Target, an Asp23/Gls24 family envelope stress response protein from Actinomycetota: MKDDLKGEGVEISREAVATLAAQAASAVPGVAACQQKTVESITSRVKREFVHKGVKVEREDGSYRLSVYLRVCYGVNLPSLAYEVARKVKDYVEGLTEVAVDEVEVVIEDVEMPD

Starting nanobody (VHH): QVQLVESGGGLVQPGGSLRLSCVASGFTAEDLYDGGMGWFRQAPGKEREGLSRISSDSSSYTSYSDSVKGRFTISRDNAKNTVYLQMNSLKPEDTAVYYCARFSFNSRVYTLRTYWGQGTQVTVSS

Co-folded model of the target and the binder:
């Protein structure tokens, strides 16, 4: 009963995983938002991917593969920010789900301009 | 070519200890940041479980899952690209294949990847 629920990987929904990842990403200084641009919402051929709160979640061989879509603040060091986001997302998701995260891809979709 | 080689697995009685070692090679500093190393395990019929991670940055940050905290200790020799897992107070439920993992960041594509070893069997049985 409770053990059955805890023993299933599907009990931790992909929405929940995406929410955890987005929380971790948004906590990194220099991240303005974690969300995809609206333009990809019209491409029906790529809608097979699960994307929630700017995070694409794939489950493969007992592990997650995540892509995190960001709007970042103007002037940040992109490689450093991307590394910190990837690291924090991996650590946070693995810590709370206890499921391996094989990959975190960081996609910088936009830069928040000062004006 | 990336390689991770585990050693130190085997059969041990409950309450016993084992020390696992993992040597990483084949990474280049120019294309990858060292994102740290860690240990995972997978028992038959269960998902691969994260046990411990150690960062390679100056903080030497370590973390442990609740199931092993206080019993397992991760450590690292950066000069040898080697990570260790000291496992004490072993229990039958620790029986699993143990995997070394290296986390590498490719700054050209902004991707943190996990590279896995082949695994080493640990069996805790009376």

The site on the target combines a helical face from L78 to E94, a loop from E98 to D102 and a strand from E103 to I108, with R59 to S63 alongside. The binder's CDR3 pairs with that strand and rests against the helix, while CDR2 reaches target D91 and the framework covers the loop. Numbering is sequential along each chain and follows no antibody scheme. All structures and binding effects here are computed, not measured.

## Design 1: L112->I

With L112->I, predicted association with the target seems to hold. This CDR3 residue keeps its backbone hydrogen bond to target V104 and its packing on A86, but trades K90 for Y83 and R87. Binder F105 loses target A86. The exchange appears even, and the starting design stays.

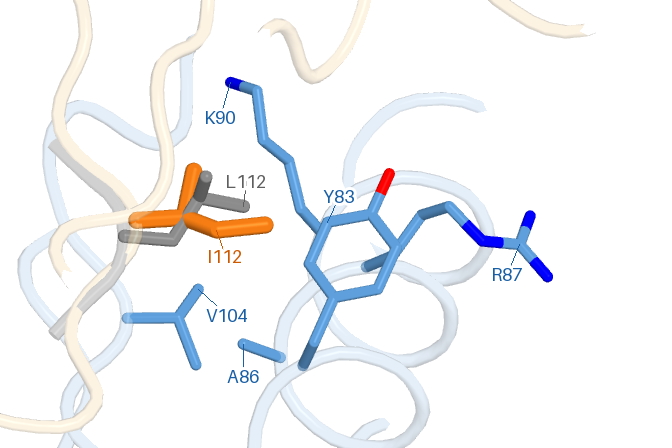
L112->I beside target Y83, A86, R87 and K90, with the old side chain gray, the new one orange and target residues blue. Each close-up shows one of several predicted models, with close polar atoms joined by dashes; the text follows the consensus of the predictions, so the two can differ.

## Design 2: T111->I and L112->Y

Given T111->I and L112->Y, affinity is predicted to increase. I111 lies against target E103 and E105, as threonine does. Y112 spans Y83, A86, R87 and K90 on the target helix, and binder R48 gains a backbone hydrogen bond to target G62. Broader coverage of the helix may explain the gain, though this design cannot separate the edits. Both carry forward.

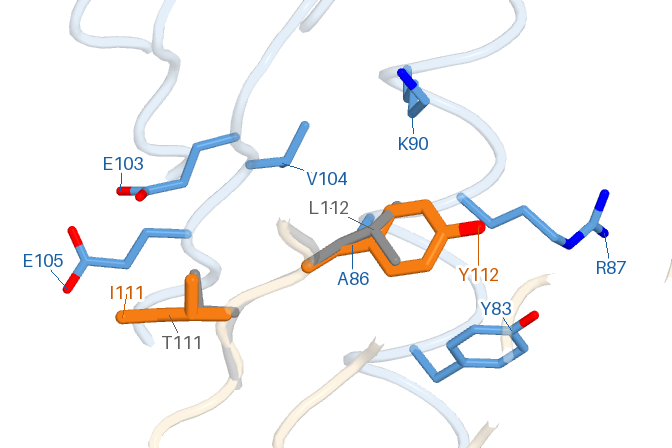
T111->I and L112->Y with target Y83, A86, R87, K90 and E103 to E105.

## Design 3: Y112->I and T114->K

Should Y112->I and T114->K be made, recognition of the target is expected to deteriorate sharply. No reliable pose emerges. The edits remove both the ring on the helix and a threonine that hydrogen-bonds to target K90 and the backbone of V101 and D102. Lysine might also repel target K90, but either edit could be responsible, and neither is kept.

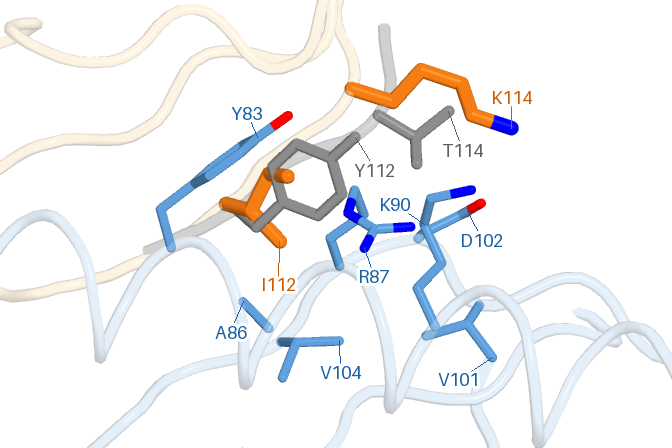
Y112->I and T114->K with target Y83, K90, V101 and D102.

## Design 4: G35->Y

The predicted consequence of G35->Y is much weaker binding. In CDR1, glycine only grazes target Y83, and tyrosine finds no lasting partner. Binder D34 gains packing on target Y83, but the framework loses contacts with target E94 and G62. A bulky residue may disturb how the nanobody sits, and G35 stays.

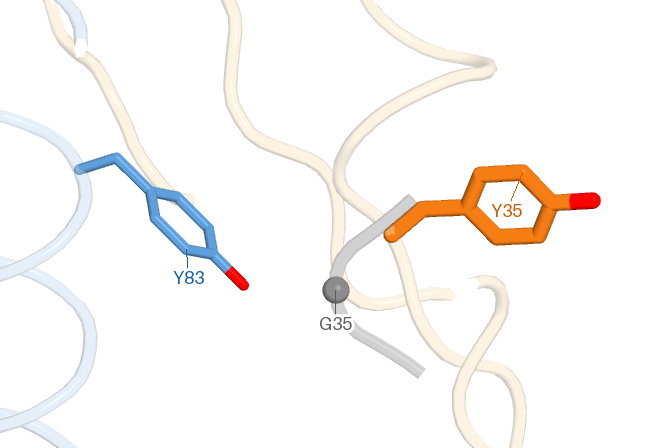
G35->Y with target Y83.

## Design 5: Y112->L

With Y112->L, modelled association deteriorates greatly. Leucine retains target A86, K90 and the bond to V104 but misses Y83 and R87, and binder Y33 and F40 also lose packing. Because I111 is still present, this comparison isolates the value of the tyrosine, which is retained.

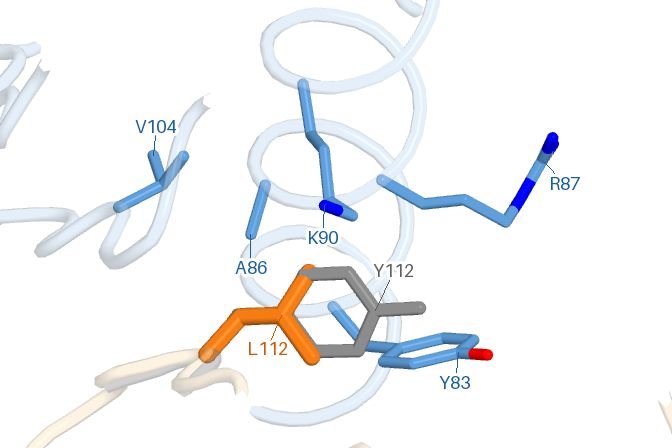
Y112->L with target Y83, A86, R87, K90 and V104.

## Design 6: G35->F and Y112->K

With G35->F and Y112->K together, affinity is predicted to decrease steeply. The binder cannot be placed with confidence, so its new contacts are unknown. Bulk at position 35 and loss of the ring at 112 each resemble an earlier unfavorable edit, and both may contribute. The pair is dropped.

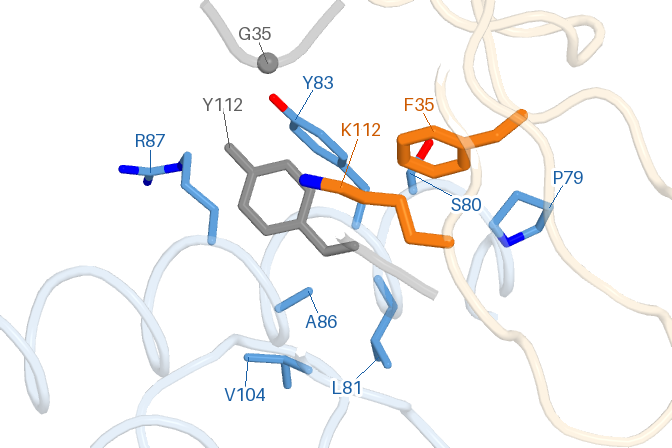
G35->F and Y112->K with target P79, Y83, A86 and R87.

## Design 7: S107->P

Should S107->P be made, recognition is expected to improve. Serine and proline both just brush target P79, so contacts do not explain the gain. Proline restricts the backbone and may steady CDR3 in its bound shape. P107 joins the best design so far.

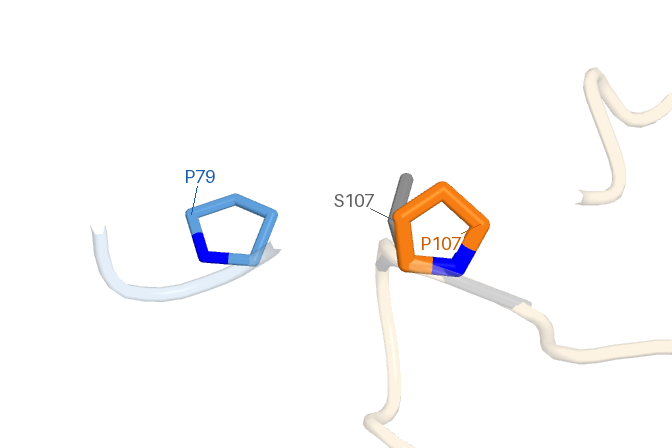
S107->P with target P79.

## Design 8: V109->T

The computed consequence of V109->T is preserved binding. Both of these similarly shaped residues make only glancing contact with target V106, which may be why replacing a methyl with a hydroxyl matters little at this CDR3 position. V109 stays.

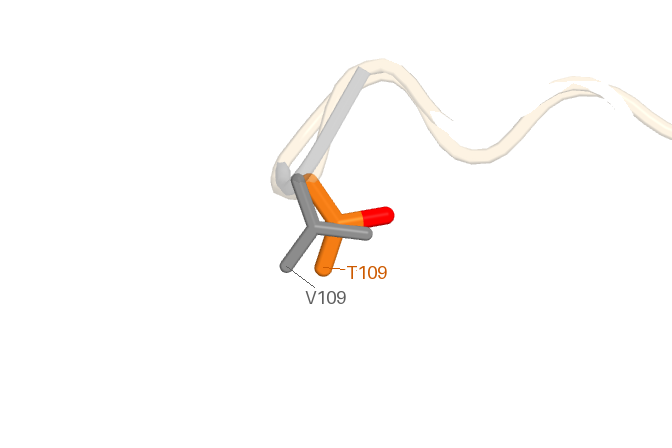
V109->T, with no target residue near enough to draw.

## Design 9: R53->Q and F105->Y

With R53->Q and F105->Y, predicted association deteriorates markedly. In CDR2, neutral glutamine gives up arginine's salt bridges to target D91 and E94. In CDR3, Y105 keeps target A82 and Y83 and hydrogen-bonds to the latter's backbone, but loses A86. The pose shifts, and binder T114 loses a hydrogen bond to the target D102 backbone. The missing charge is a plausible cause, though not isolated here, and neither edit is kept.

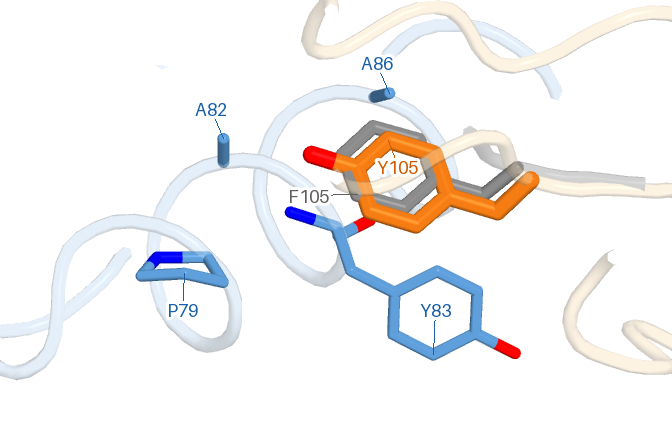
F105->Y with target P79, A82, Y83 and A86.

## Design 10: I111->H and R113->Y

Given I111->H and R113->Y, affinity is expected to fall substantially. H111 hydrogen-bonds to target E103 and E105, while Y113 merely rests against E103, where arginine forms a salt bridge. The new bonds may not repay the loss of charge pairing on this acidic strand, although either edit could carry the cost. Both are set aside.

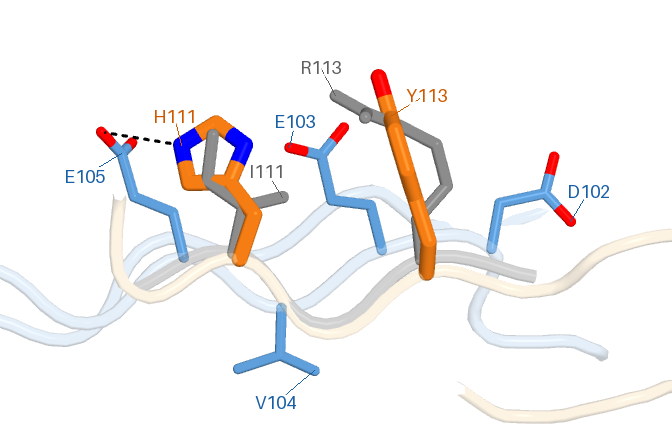
I111->H and R113->Y with target D102 to E105.

## Design 11: Y112->F

Should Y112->F be made, recognition is predicted to deteriorate. Phenylalanine touches the same target residues as tyrosine, and only the packing of binder R48 on target A100 is lost. The penalty is smaller than with leucine, suggesting that the ring does much of the work. The contacts do not show what the hydroxyl adds, but Y112 stays.

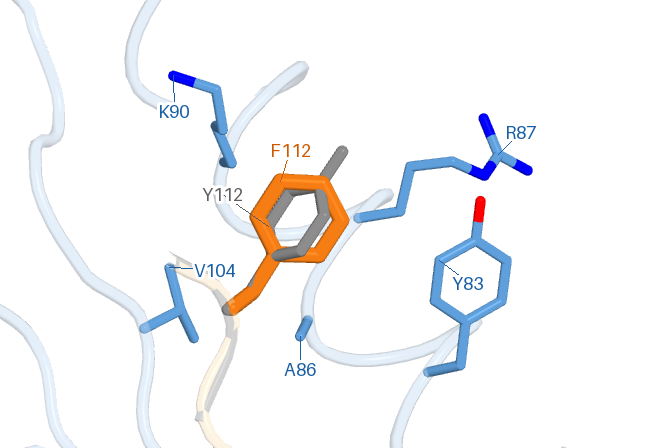
Y112->F with target Y83, A86, R87, K90 and V104.

## Design 12: L32->D

The modelled consequence of L32->D is strengthened binding. Neither residue at this CDR1 position makes a persistent target contact, so the cause is unclear; an effect on loop shape or overall charge is possible. D32 becomes part of the best design so far.

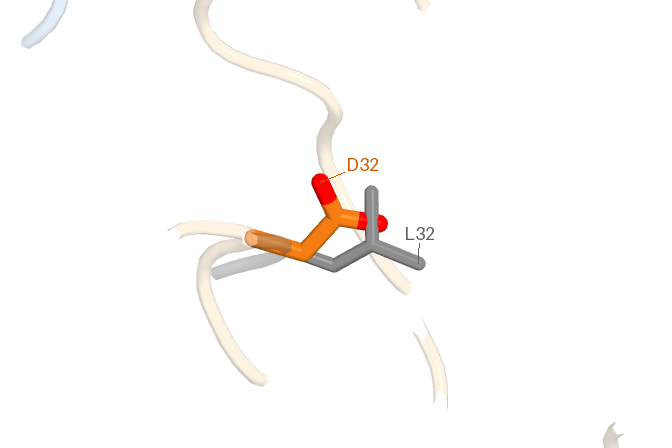
L32->D, with no target residue close enough to show.

## Design 13: Y112->L

With Y112->L, now alongside P107 and D32, computed association again deteriorates greatly. Packing on target Y83 and R87 disappears, and binder E47 loses target G62. The gains elsewhere do not appear to make the ring dispensable, and tyrosine remains.

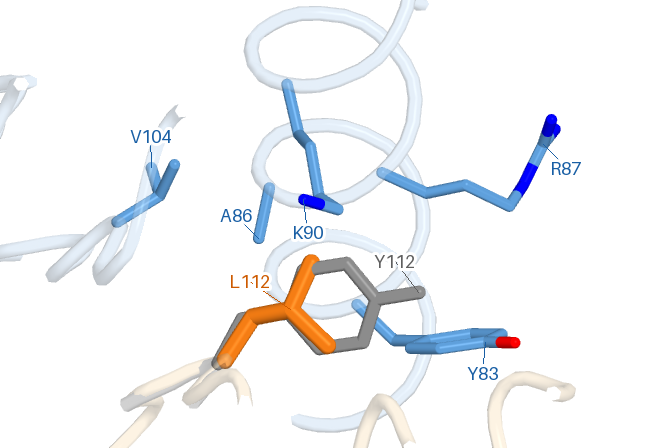
Y112->L beside target Y83, A86, R87, K90 and V104.

## Design 14: T114->H

In the event of T114->H, affinity is predicted to decrease sharply. There is no trustworthy pose for histidine. Threonine sits among hydrogen bonds to target K90, V101 and D102, and a larger ring probably cannot match that close fit against the loop. T114 stays.

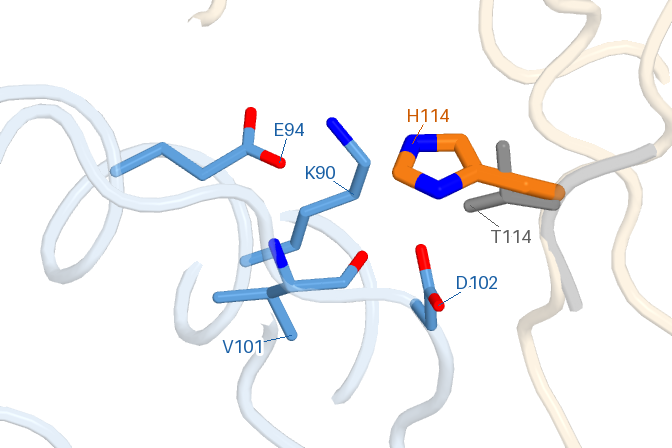
T114->H with target K90, E94, V101 and D102.

## Design 15: R53->H

Should R53->H be made, recognition is expected to deteriorate severely. The salt bridges to target D91 and E94 vanish, histidine finds no stable contact, and the binder adopts a different pose. Histidine is shorter and mostly neutral, so this single edit suggests a need for arginine's reach and charge. R53 is retained.

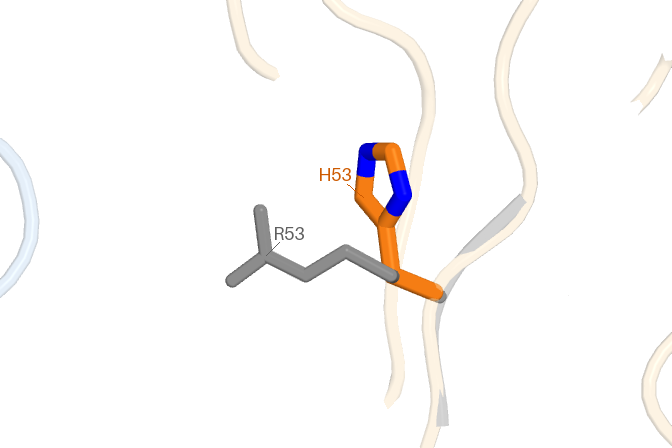
R53->H with the old binder laid onto the new pose and no target residue near enough to draw.

## Design 16: F103->Y

The predicted consequence of F103->Y is greatly weakened binding. Either ring at this CDR3 position lies against target K90, but binder D34, F40 and E47 lose their respective contacts with target Y83, E94 and R59. The local contact does not explain the drop; accommodating the hydroxyl may unsettle the wider interface. F103 stays.

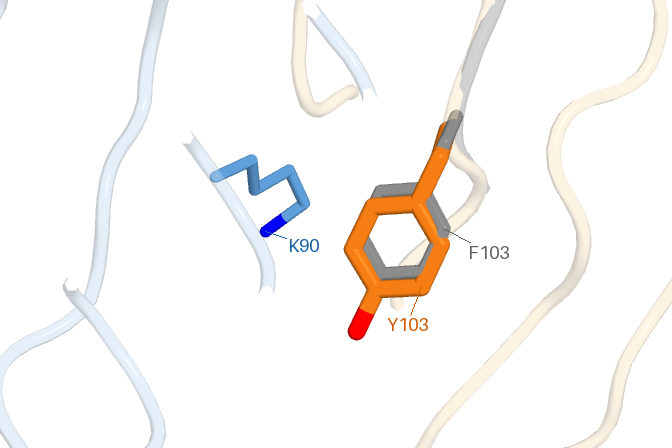
F103->Y with target K90.

## Design 17: R53->S and F103->Y

With R53->S and F103->Y, modelled association is far poorer. Serine reaches neither target D91 nor E94, while Y103 still meets K90. The pose shifts, and contacts with target Y83, G62 and V99 are lost elsewhere. F103->Y is already costly alone, so serine's share is unknown. Neither edit is kept.

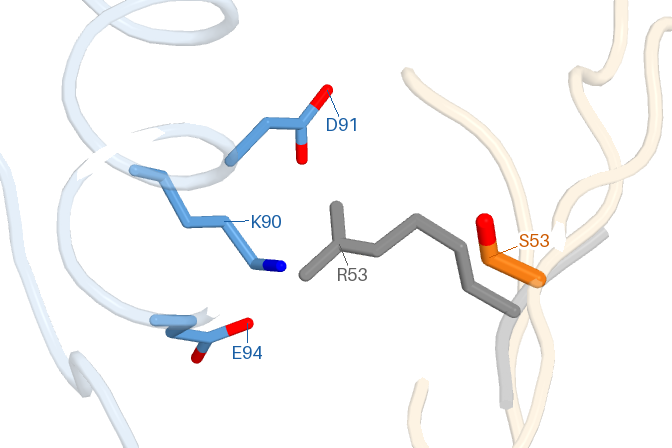
R53->S with target K90, D91 and E94.

## The resulting design and what the target wants

The best overall is design 12, which carries L32->D, S107->P, T111->I and L112->Y. It has a confidently modelled interface and is predicted to bind far better than the start.

Its sequence: QVQLVESGGGLVQPGGSLRLSCVASGFTAEDDYDGGMGWFRQAPGKEREGLSRISSDSSSYTSYSDSVKGRFTISRDNAKNTVYLQMNSLKPEDTAVYYCARFSFNPRVYIYRTYWGQGTQVTVSS

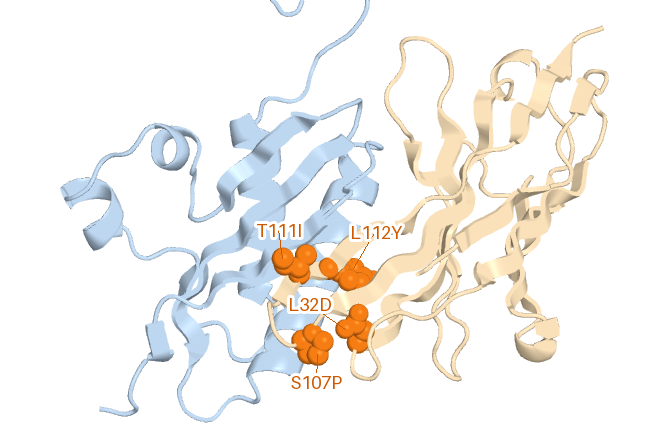
The whole final complex, with the target pale blue, the binder pale orange and side chains that differ from the start as orange spheres.

The predictions favor a CDR3 whose backbone pairs with target V106, V104 and D102 through binder Y110, Y112 and T114, while aromatic side chains cover the helix. Position 112 does best with tyrosine, less well with phenylalanine and much worse with leucine. Position 114 suits a small, hydrogen-bonding threonine, 103 a phenylalanine against target K90, and 53 an arginine that reaches target D91 and E94. Binder P107 and D32 are also favored, apparently indirectly.

Binder F105, I111 and R113 are reasonable to retain, though they are edited only in pairs. Binder Y110 and framework F40 and W116 supply packing whose importance is untested. The predictions argue against bulky residues at binder positions 35 and 114, a hydroxyl on the ring at 103, an aliphatic residue at 112 and a shorter, uncharged residue at 53.